# Designing a minibinder against a GreA/GreB domain protein

The target is a transcription elongation factor GreA/GreB C-terminal domain-containing protein from Bacteroidota.

Target sequence: MTTMTQKTYITLQGKATLEERLISLEKELKEIQEEKAVAYHASGDGWHDNPGWIQIGQIEERLSKEIVLMRQKLAQSVVIASKQRSSDRVQIGSIVRISQYHGTQVREMVLEIVGSGETNIAQKRLAYDTPLGAALINQEKGVSTTFEAPAGLVRIDILDISLTW

Starting binder: QTELDKVIDLLDASGMFPFEAIDAMNDFKEKVDDDDDDVDEGLMPAFKKILKKYAGANKSYIGNLEDLADQVEDPKAKKFLLAIIKIIKSQ

Here is the predicted structure of the unmutated complex.
Amino acid sequence: MTTMTQKTYITLQGKATLEERLISLEKELKEIQEEKAVAYHASGDGWHDNPGWIQIGQIEERLSKEIVLMRQKLAQSVVIASKQRSSDRVQIGSIVRISQYHGTQVREMVLEIVGSGETNIAQKRLAYDTPLGAALINQEKGVSTTFEAPAGLVRIDILDISLTW
Amino acid sequence: QTELDKVIDLLDASGMFPFEAIDAMNDFKEKVDDDDDDVDEGLMPAFKKILKKYAGANKSYIGNLEDLADQVEDPKAKKFLLAIIKIIKSQ
């Protein structure tokens, strides 16, 4: 069992977005629980072996776990001003120049790290809760770090941290 | 450089997808057509298989993908993202 407690750094807008998503998940769970009750009453002798019943139970369990994780994320949230920045370590609002290593290829890029739900392609803004964003938070200039993600093992060198483009 | 190219580059850099999926995205981006409602059908068998293989890992990033899809103005890129999101959510 892996237990990691990590602060969630968000803006006020980001927090509102997460709260809306939590409400949506709670509504979805309620609807699944109502569907479960209907299936129970409809299924007579065969309800224990009903593939629909099994699937409903699996969905309910997934939603319940997701809700617990979302509540923990919100409870551990630290709301920060989107303009409050430092160049000592990567934070939300930092502009970071990195080298990313993928197999034998290397790619240099400049990104602004932003709060949950604030990713933007045109402005090269990447949410901190993506694999790359999460690996960068709190790191210092000159650090090499690796992270494991759906992409596999990825290496990142932090070349510069700045407050402006 | 198209908005779809920029989307795929961002997905690649973010680490949200296995490189196998990124390679598949690059291979099939030429086949996404603004007028073709069958893009999901024509691209889907091999691409769906790759996405389904990693759907558990991708599921925690659905919010990021939905936010990205909301921002994308190019219909081709938006359709591509929505198809990916649909596949991941169906798992």

All structures and effects on binding described here come from computation, not from measurement.

## 1. Ser14→Glu and Phe19→Leu

This variant is predicted to weaken binding greatly, and it has no reliable pose. Binder Ser14, in helix 1, forms a backbone hydrogen bond with target Leu132, while Phe19, in helix 2, rests against target His102 and Ala151. A larger, charged glutamate may not fit so close to the target's backbone, though the lost aromatic ring could also matter.

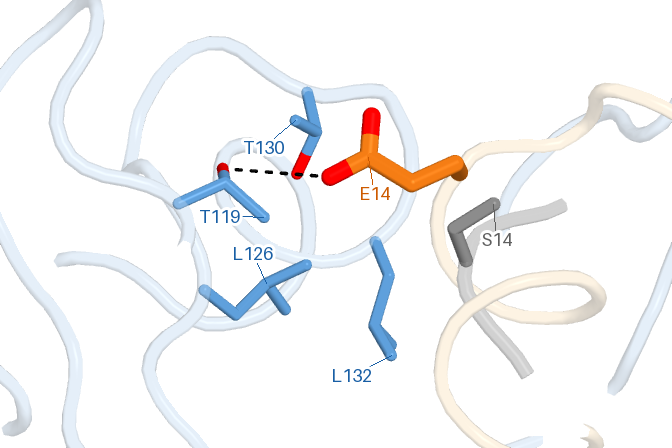
Ser14→Glu near target Thr119, Leu126, Thr130 and Leu132, with the old side chain gray, the new one orange and target residues blue. The close-ups each come from a single predicted structure, whose polar contacts are dashed; the discussion ignores those that don't recur across predictions.

## 2. Tyr61→Asp and Asn64→Asp

Computed binding goes down sharply, leaving the binder's placement uncertain. Its loop residue Tyr61 lies against target Pro131 and Pro150, and Asn64, in helix 4, hydrogen-bonds to target Asp129. The edits remove a ring suited to prolines and put negative charges near an aspartate, both plausible costs.

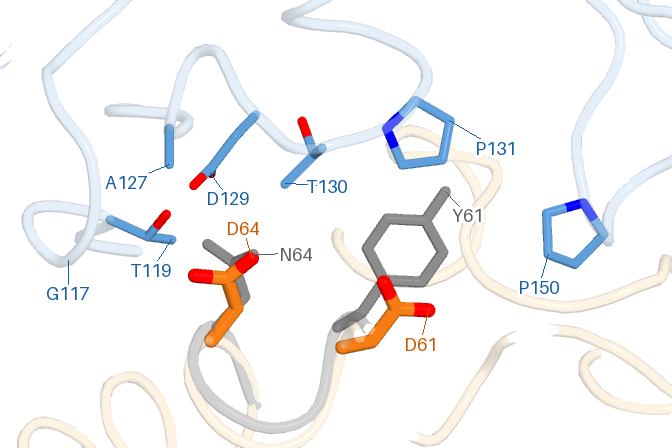
Tyr61→Asp and Asn64→Asp, overlaid on the earlier pose near target Asp129, Pro131 and Pro150.

## 3. Lys59→Glu, Ile62→Val and Gln71→Asp

The modelled interface deteriorates severely, with no dependable pose. Of these binder residues, only Gln71 in helix 4 has steady contacts, hydrogen-bonding to target Asn120 and the backbone of Thr119. Aspartate lacks the amide's hydrogen-bond donor, which may contribute.

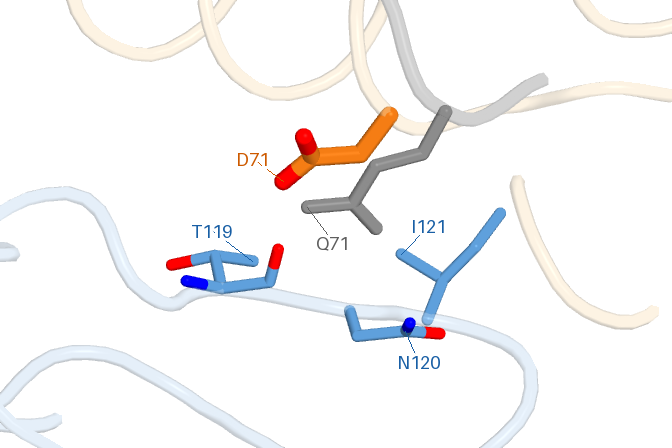
Gln71→Asp beside target Thr119, Asn120 and Ile121.

## 4. Phe19→Lys and Gln71→Asn

The pair is computed to be favorable and becomes the current lead. Binder Lys19 gives up the contacts with target His102 and Ala151 and only grazes Gln105, so the aromatic ring appears dispensable. Binder Asn71 retains an amide and the bond to target Thr119, and still touches Asn120 without hydrogen-bonding to it. These reduced contacts do not explain the gain.

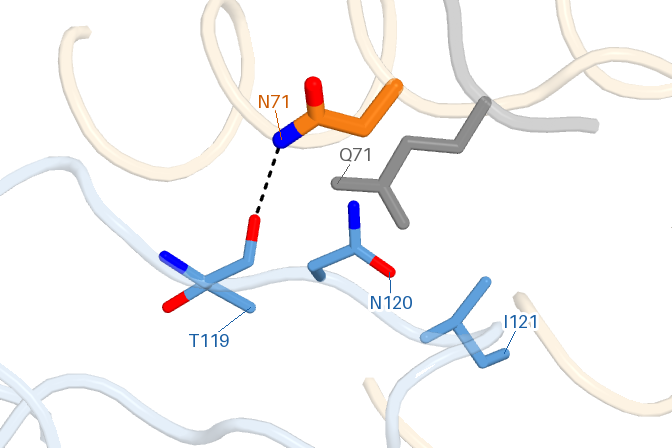
Gln71→Asn beside target Thr119, Asn120 and Ile121.

## 5. Pro18→Phe and Leu68→Arg

These edits are expected to hurt badly, and no trustworthy pose emerges. In the current lead, loop residue Pro18 meets target Pro150, and Leu68 in helix 4 meets target Ile121. Phenylalanine trades rigidity for bulk, while arginine brings charge to a nonpolar contact. Either could be responsible.

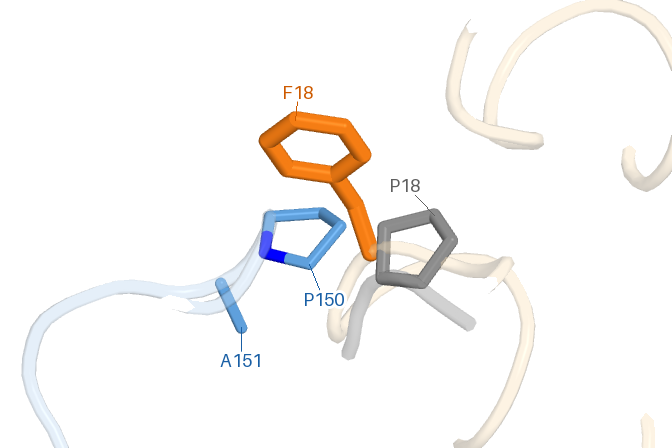
Pro18→Phe, overlaid on the earlier pose near target Pro150 and Ala151.

## 6. Tyr61→Arg, Asp67→Phe and Lys89→Asp

Computed binding drops steeply, and the pose is unresolved. Binder Tyr61 loses the ring that covers target Pro131. Asp67, in helix 4, loses the carboxylate that forms a salt bridge with target Arg21. Binder Lys89, in helix 5, only brushes target Glu66, but an acid there could repel it.

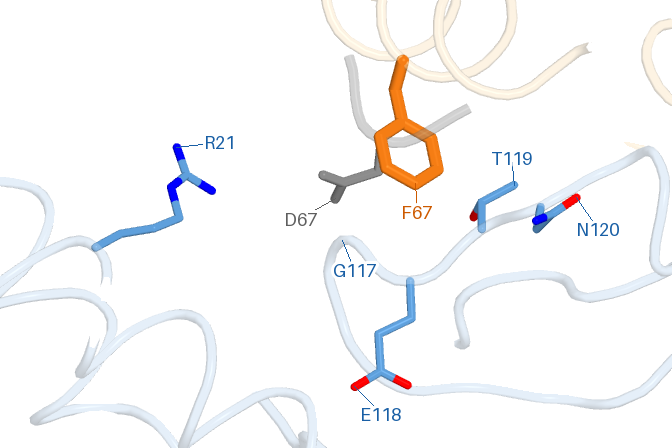
Asp67→Phe near target Arg21 and the loop from Gly117 to Asn120.

## 7. Lys19→Ser and Asp67→Asn

The variant is predicted to weaken binding. Binder Asn67 keeps the contact with target Gly117 but, being neutral, loses the salt bridge to Arg21. That is the likelier cause, although the effect cannot be separated from that of binder Ser19, which exchanges a faint contact with target Gln105 for faint ones with His102 and Ala151.

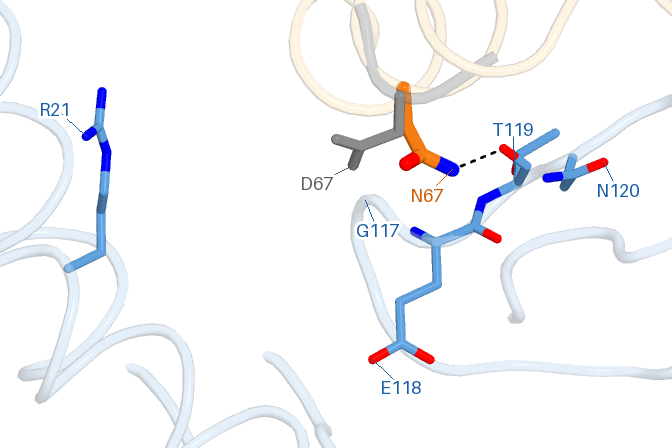
Asp67→Asn near target Arg21 and the loop from Gly117 to Asn120.

## 8. Phe17→His and Pro18→Leu

The combination is computed to be very unfavorable and yields no credible pose. Both binder residues sit in the loop after helix 1, where Pro18 leans on target Pro150 and Phe17 skims it. A more polar ring and a freer backbone may unsettle this loop.

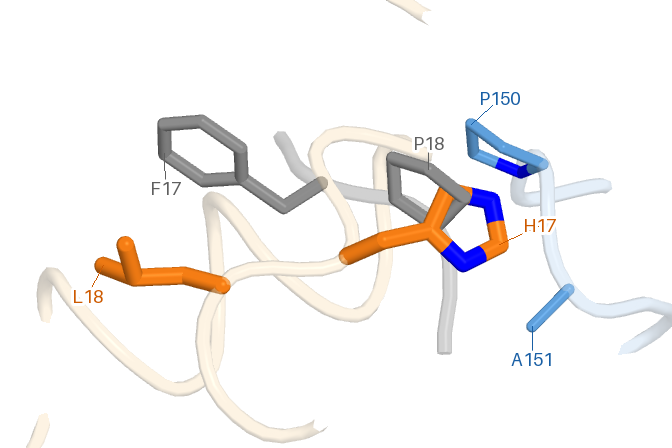
Pro18→Leu and Phe17→His, overlaid on the earlier pose near target Pro150 and Ala151.

## 9. Lys6→Met and Leu10→Met

The modelled interface improves, and both edits are carried forward. In helix 1, Met6 settles against target Ile121, which Lys6 hardly reaches. Met10 keeps its contact with Ile121 but not with target Leu126, and binder Asn71 loses its contact with target Asn120. Flexible, nonpolar methionines plausibly enclose the isoleucine better.

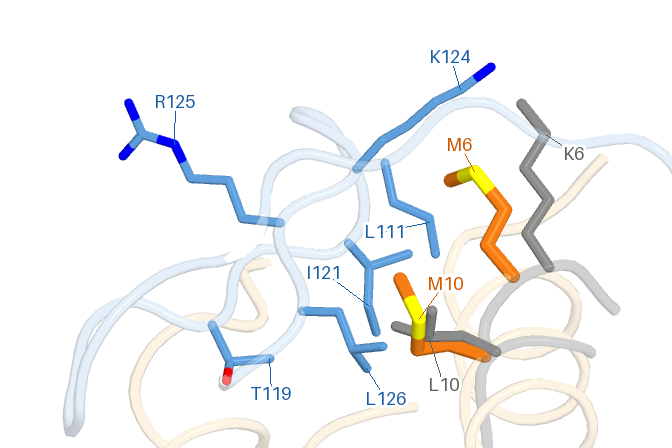
Leu10→Met and Lys6→Met near target Ile121, Arg125 and Leu126.

## 10. Val7→Met and Pro18→Asp

Predicted binding weakens greatly, without a reliable pose. Binder Val7 also contacts target Ile121 from helix 1, and a longer side chain may crowd the neighboring methionines. Aspartate, meanwhile, offers neither Pro18's rigidity nor its nonpolar surface facing target Pro150.

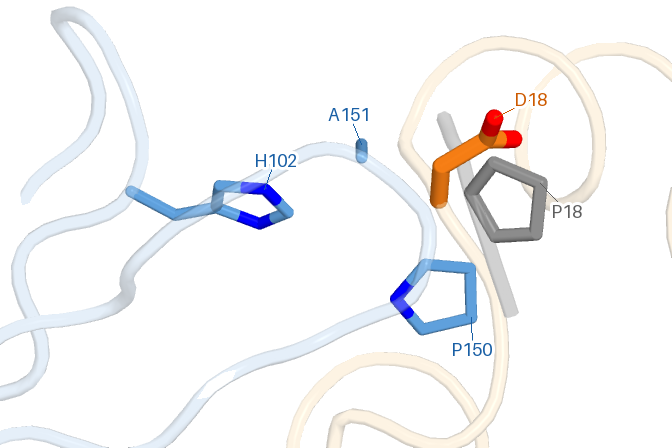
Pro18→Asp near target His102, Pro150 and Ala151.

## 11. Asp34→Glu, Leu68→Met and Pro75→Lys

Computed binding is essentially unchanged, so the current lead stays. Binder positions 34, in a loop, and 75, in helix 5, have no lasting target contact before or after. Met68 touches target Thr119 as well as Ile121, but binder Met6 loses its hold on Ile121. The gain and loss may cancel.

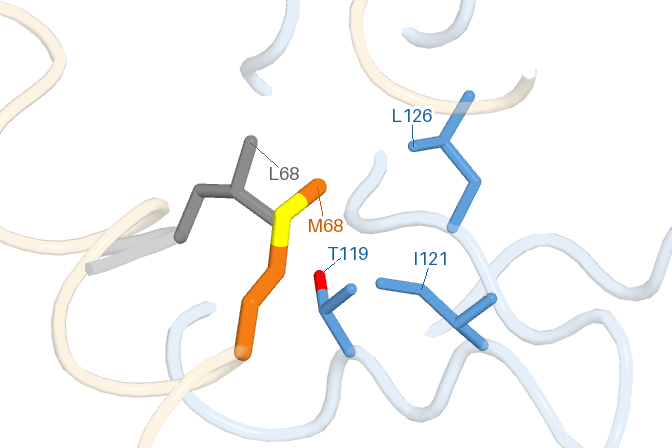
Leu68→Met near target Thr119, Ile121 and Leu126.

## 12. Ala13→Lys, Glu66→Asp and Val72→Ala

The modelled interface deteriorates sharply, and the binder cannot be placed with confidence. Its Ala13, in helix 1, sits against target Met109 and hydrogen-bonds through its backbone to Gln100. Lysine may be too large there, and it adds positive charge near target Arg107. Binder Glu66 and Val72 have only marginal contacts, with target Arg21 and Ile121 respectively.

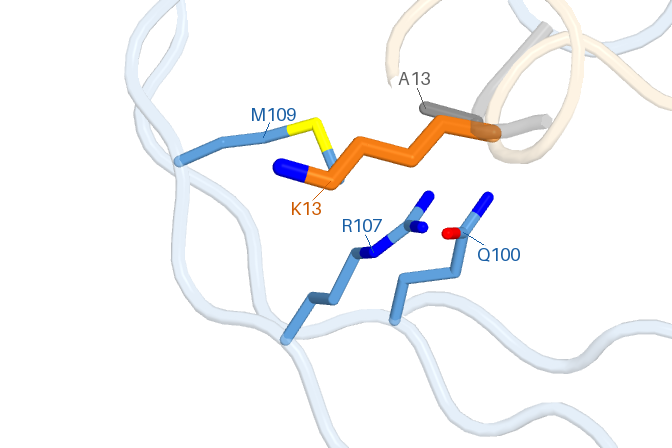
Ala13→Lys, overlaid on the earlier pose near target Gln100, Arg107 and Met109.

## 13. Val7→Phe and Asp67→Glu

This pair is expected to hurt greatly and gives no dependable pose. Phenylalanine could overfill the space beside target Ile121. Glutamate preserves the charge of binder Asp67, but its extra length may prevent it from engaging both target Arg21 and the backbone of Gly117, as aspartate does in the current lead.

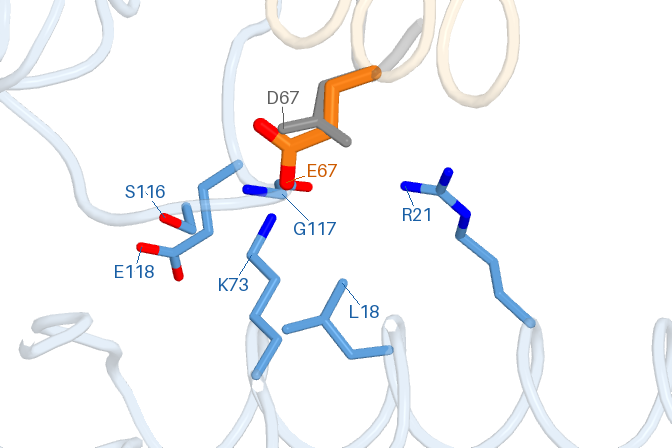
Asp67→Glu, overlaid on the earlier pose near target Arg21, Ser116, Gly117 and Glu118.

## 14. Gly42→Ala, Ser60→Pro and Glu66→Gln

Computed binding goes up, making this the current lead. The contacts do not show why: none of the new residues steadily touches the target, and binder position 66, in helix 4, loses its faint contact with target Arg21. Alanine and proline may stiffen the binder loops they occupy.

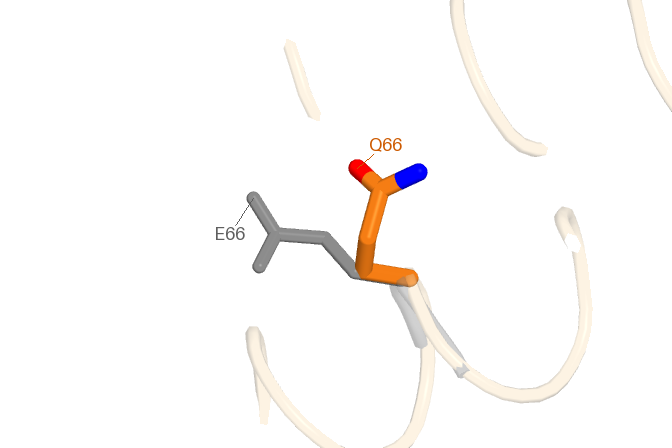
Glu66→Gln, with the earlier binder overlaid on the variant's pose and no target residue near enough to draw.

## 15. Lys59→Gly, Tyr61→Leu and Gln91→Asp

The variant is computed to be strongly unfavorable, and it adopts a different pose. Binder Leu61 keeps neither of tyrosine's contacts with target Pro131 and Pro150, suggesting that nonpolar character alone is insufficient. Gly59, in binder helix 3, gains a backbone hydrogen bond to target Glu66, while the binder's terminal residue 91 still makes no steady contact.

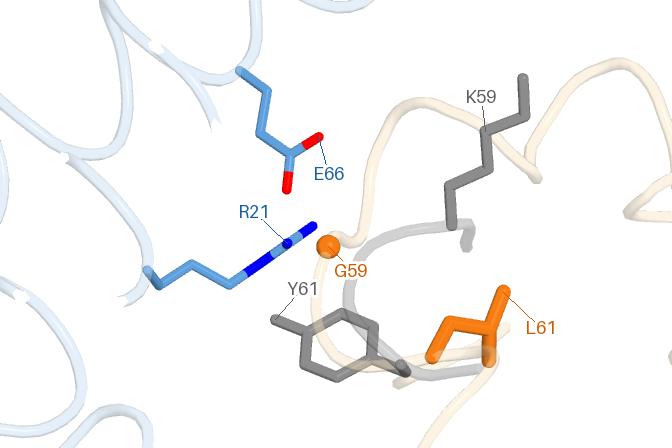
Tyr61→Leu and Lys59→Gly near target Arg21 and Glu66, with the earlier binder overlaid on the variant's pose.

## 16. Asp9→His and Tyr61→Phe

Computed binding goes down. Binder Phe61 still lies against target Pro131 and Pro150, consistent with a ring suiting this site. In helix 1, His9 grazes target Met109 as well as Arg107. The cost may come from the missing tyrosine hydroxyl or the lost negative charge near Arg107, but the contacts do not settle it.

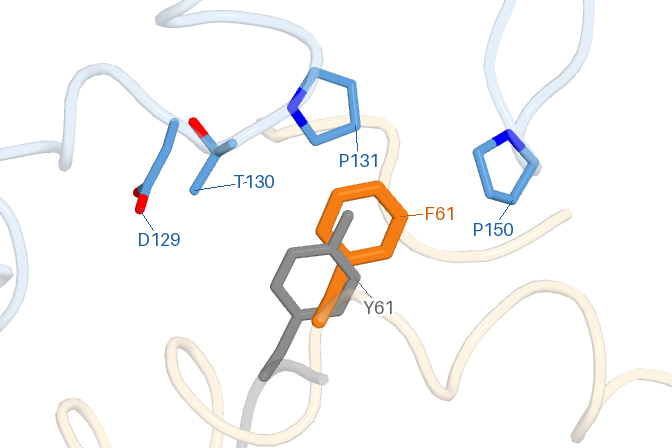
Tyr61→Phe near target Asp129, Thr130, Pro131 and Pro150.

## 17. Met10→Leu, Pro18→Val and Lys59→Glu

These edits are predicted to weaken binding. Binder Leu10 still meets target Ile121, and position 59 remains without a steady partner. The clearest change is at binder Val18, which only skims target Pro150 and Ala151, so the loss of proline's close fit is a plausible cause.

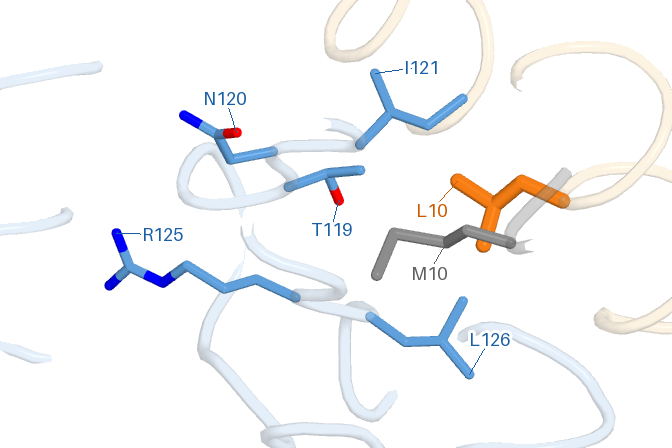
Met10→Leu near target Thr119, Ile121 and Leu126.

## 18. Met6→Leu, Asn58→Gln and Tyr61→Lys

The modelled interface deteriorates greatly. Binder Lys61 forms a salt bridge with target Asp129 but abandons Pro131 and Pro150, and binder Gly15 loses its backbone bond to target Ala151. Leu6 hardly reaches target Ile121, while position 58, in helix 3, still just brushes target Pro150. The salt bridge, and a new contact between binder Ala13 and target Arg107, apparently cannot offset these losses.

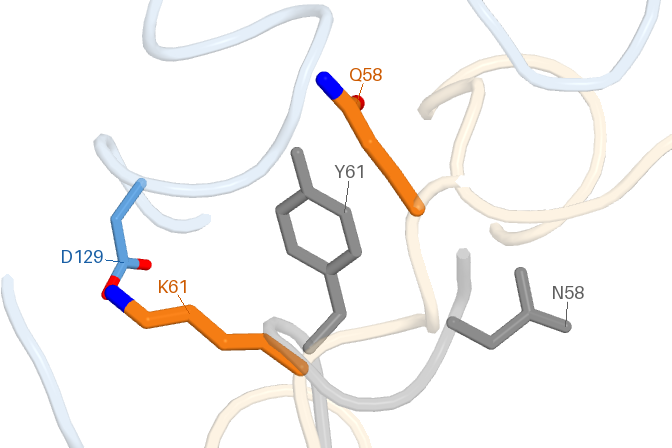
Tyr61→Lys and Asn58→Gln near target Asp129, with the earlier binder overlaid on the variant's pose.

## What the predictions favor

The best design is variant 14, which carries Lys6→Met, Leu10→Met, Phe19→Lys, Gly42→Ala, Ser60→Pro, Glu66→Gln and Gln71→Asn. Its interface is modelled with confidence, and it is predicted to bind far better than the starting design.

Final binder: QTELDMVIDMLDASGMFPKEAIDAMNDFKEKVDDDDDDVDEALMPAFKKILKKYAGANKPYIGNLQDLADNVEDPKAKKFLLAIIKIIKSQ

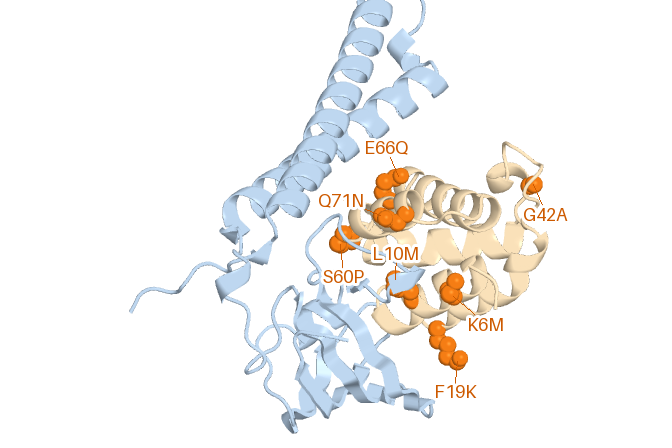
The final complex, with the target pale blue, the binder pale orange and side chains that differ from the start as orange spheres.

Every variant combines edits, so preferences at single positions are inferences. The predictions favor a nonpolar pocket around target Ile121, built from binder Met6, Val7, Met10 and Leu68, with methionine apparently tolerated at 68. They also favor ring-shaped side chains on the target's prolines: binder Pro18 against Pro150, and Tyr61 against both Pro131 and Pro150.

Small residues appear best at binder positions 13 to 15, whose backbones hydrogen-bond to target Gln100, Leu132 and Ala151. Short polar side chains complete the modelled interface: binder Asp12 pairs with target Arg107, Asn64 with Asp129, Asp67 with the Gly117 backbone, and Asn71 with the Thr119 backbone.

The predictions argue against extra bulk at binder positions 7, 13 and 14, positive charge at 68, acids at 64 and 71, and the replacements tried for Pro18, Tyr61 and Asp67.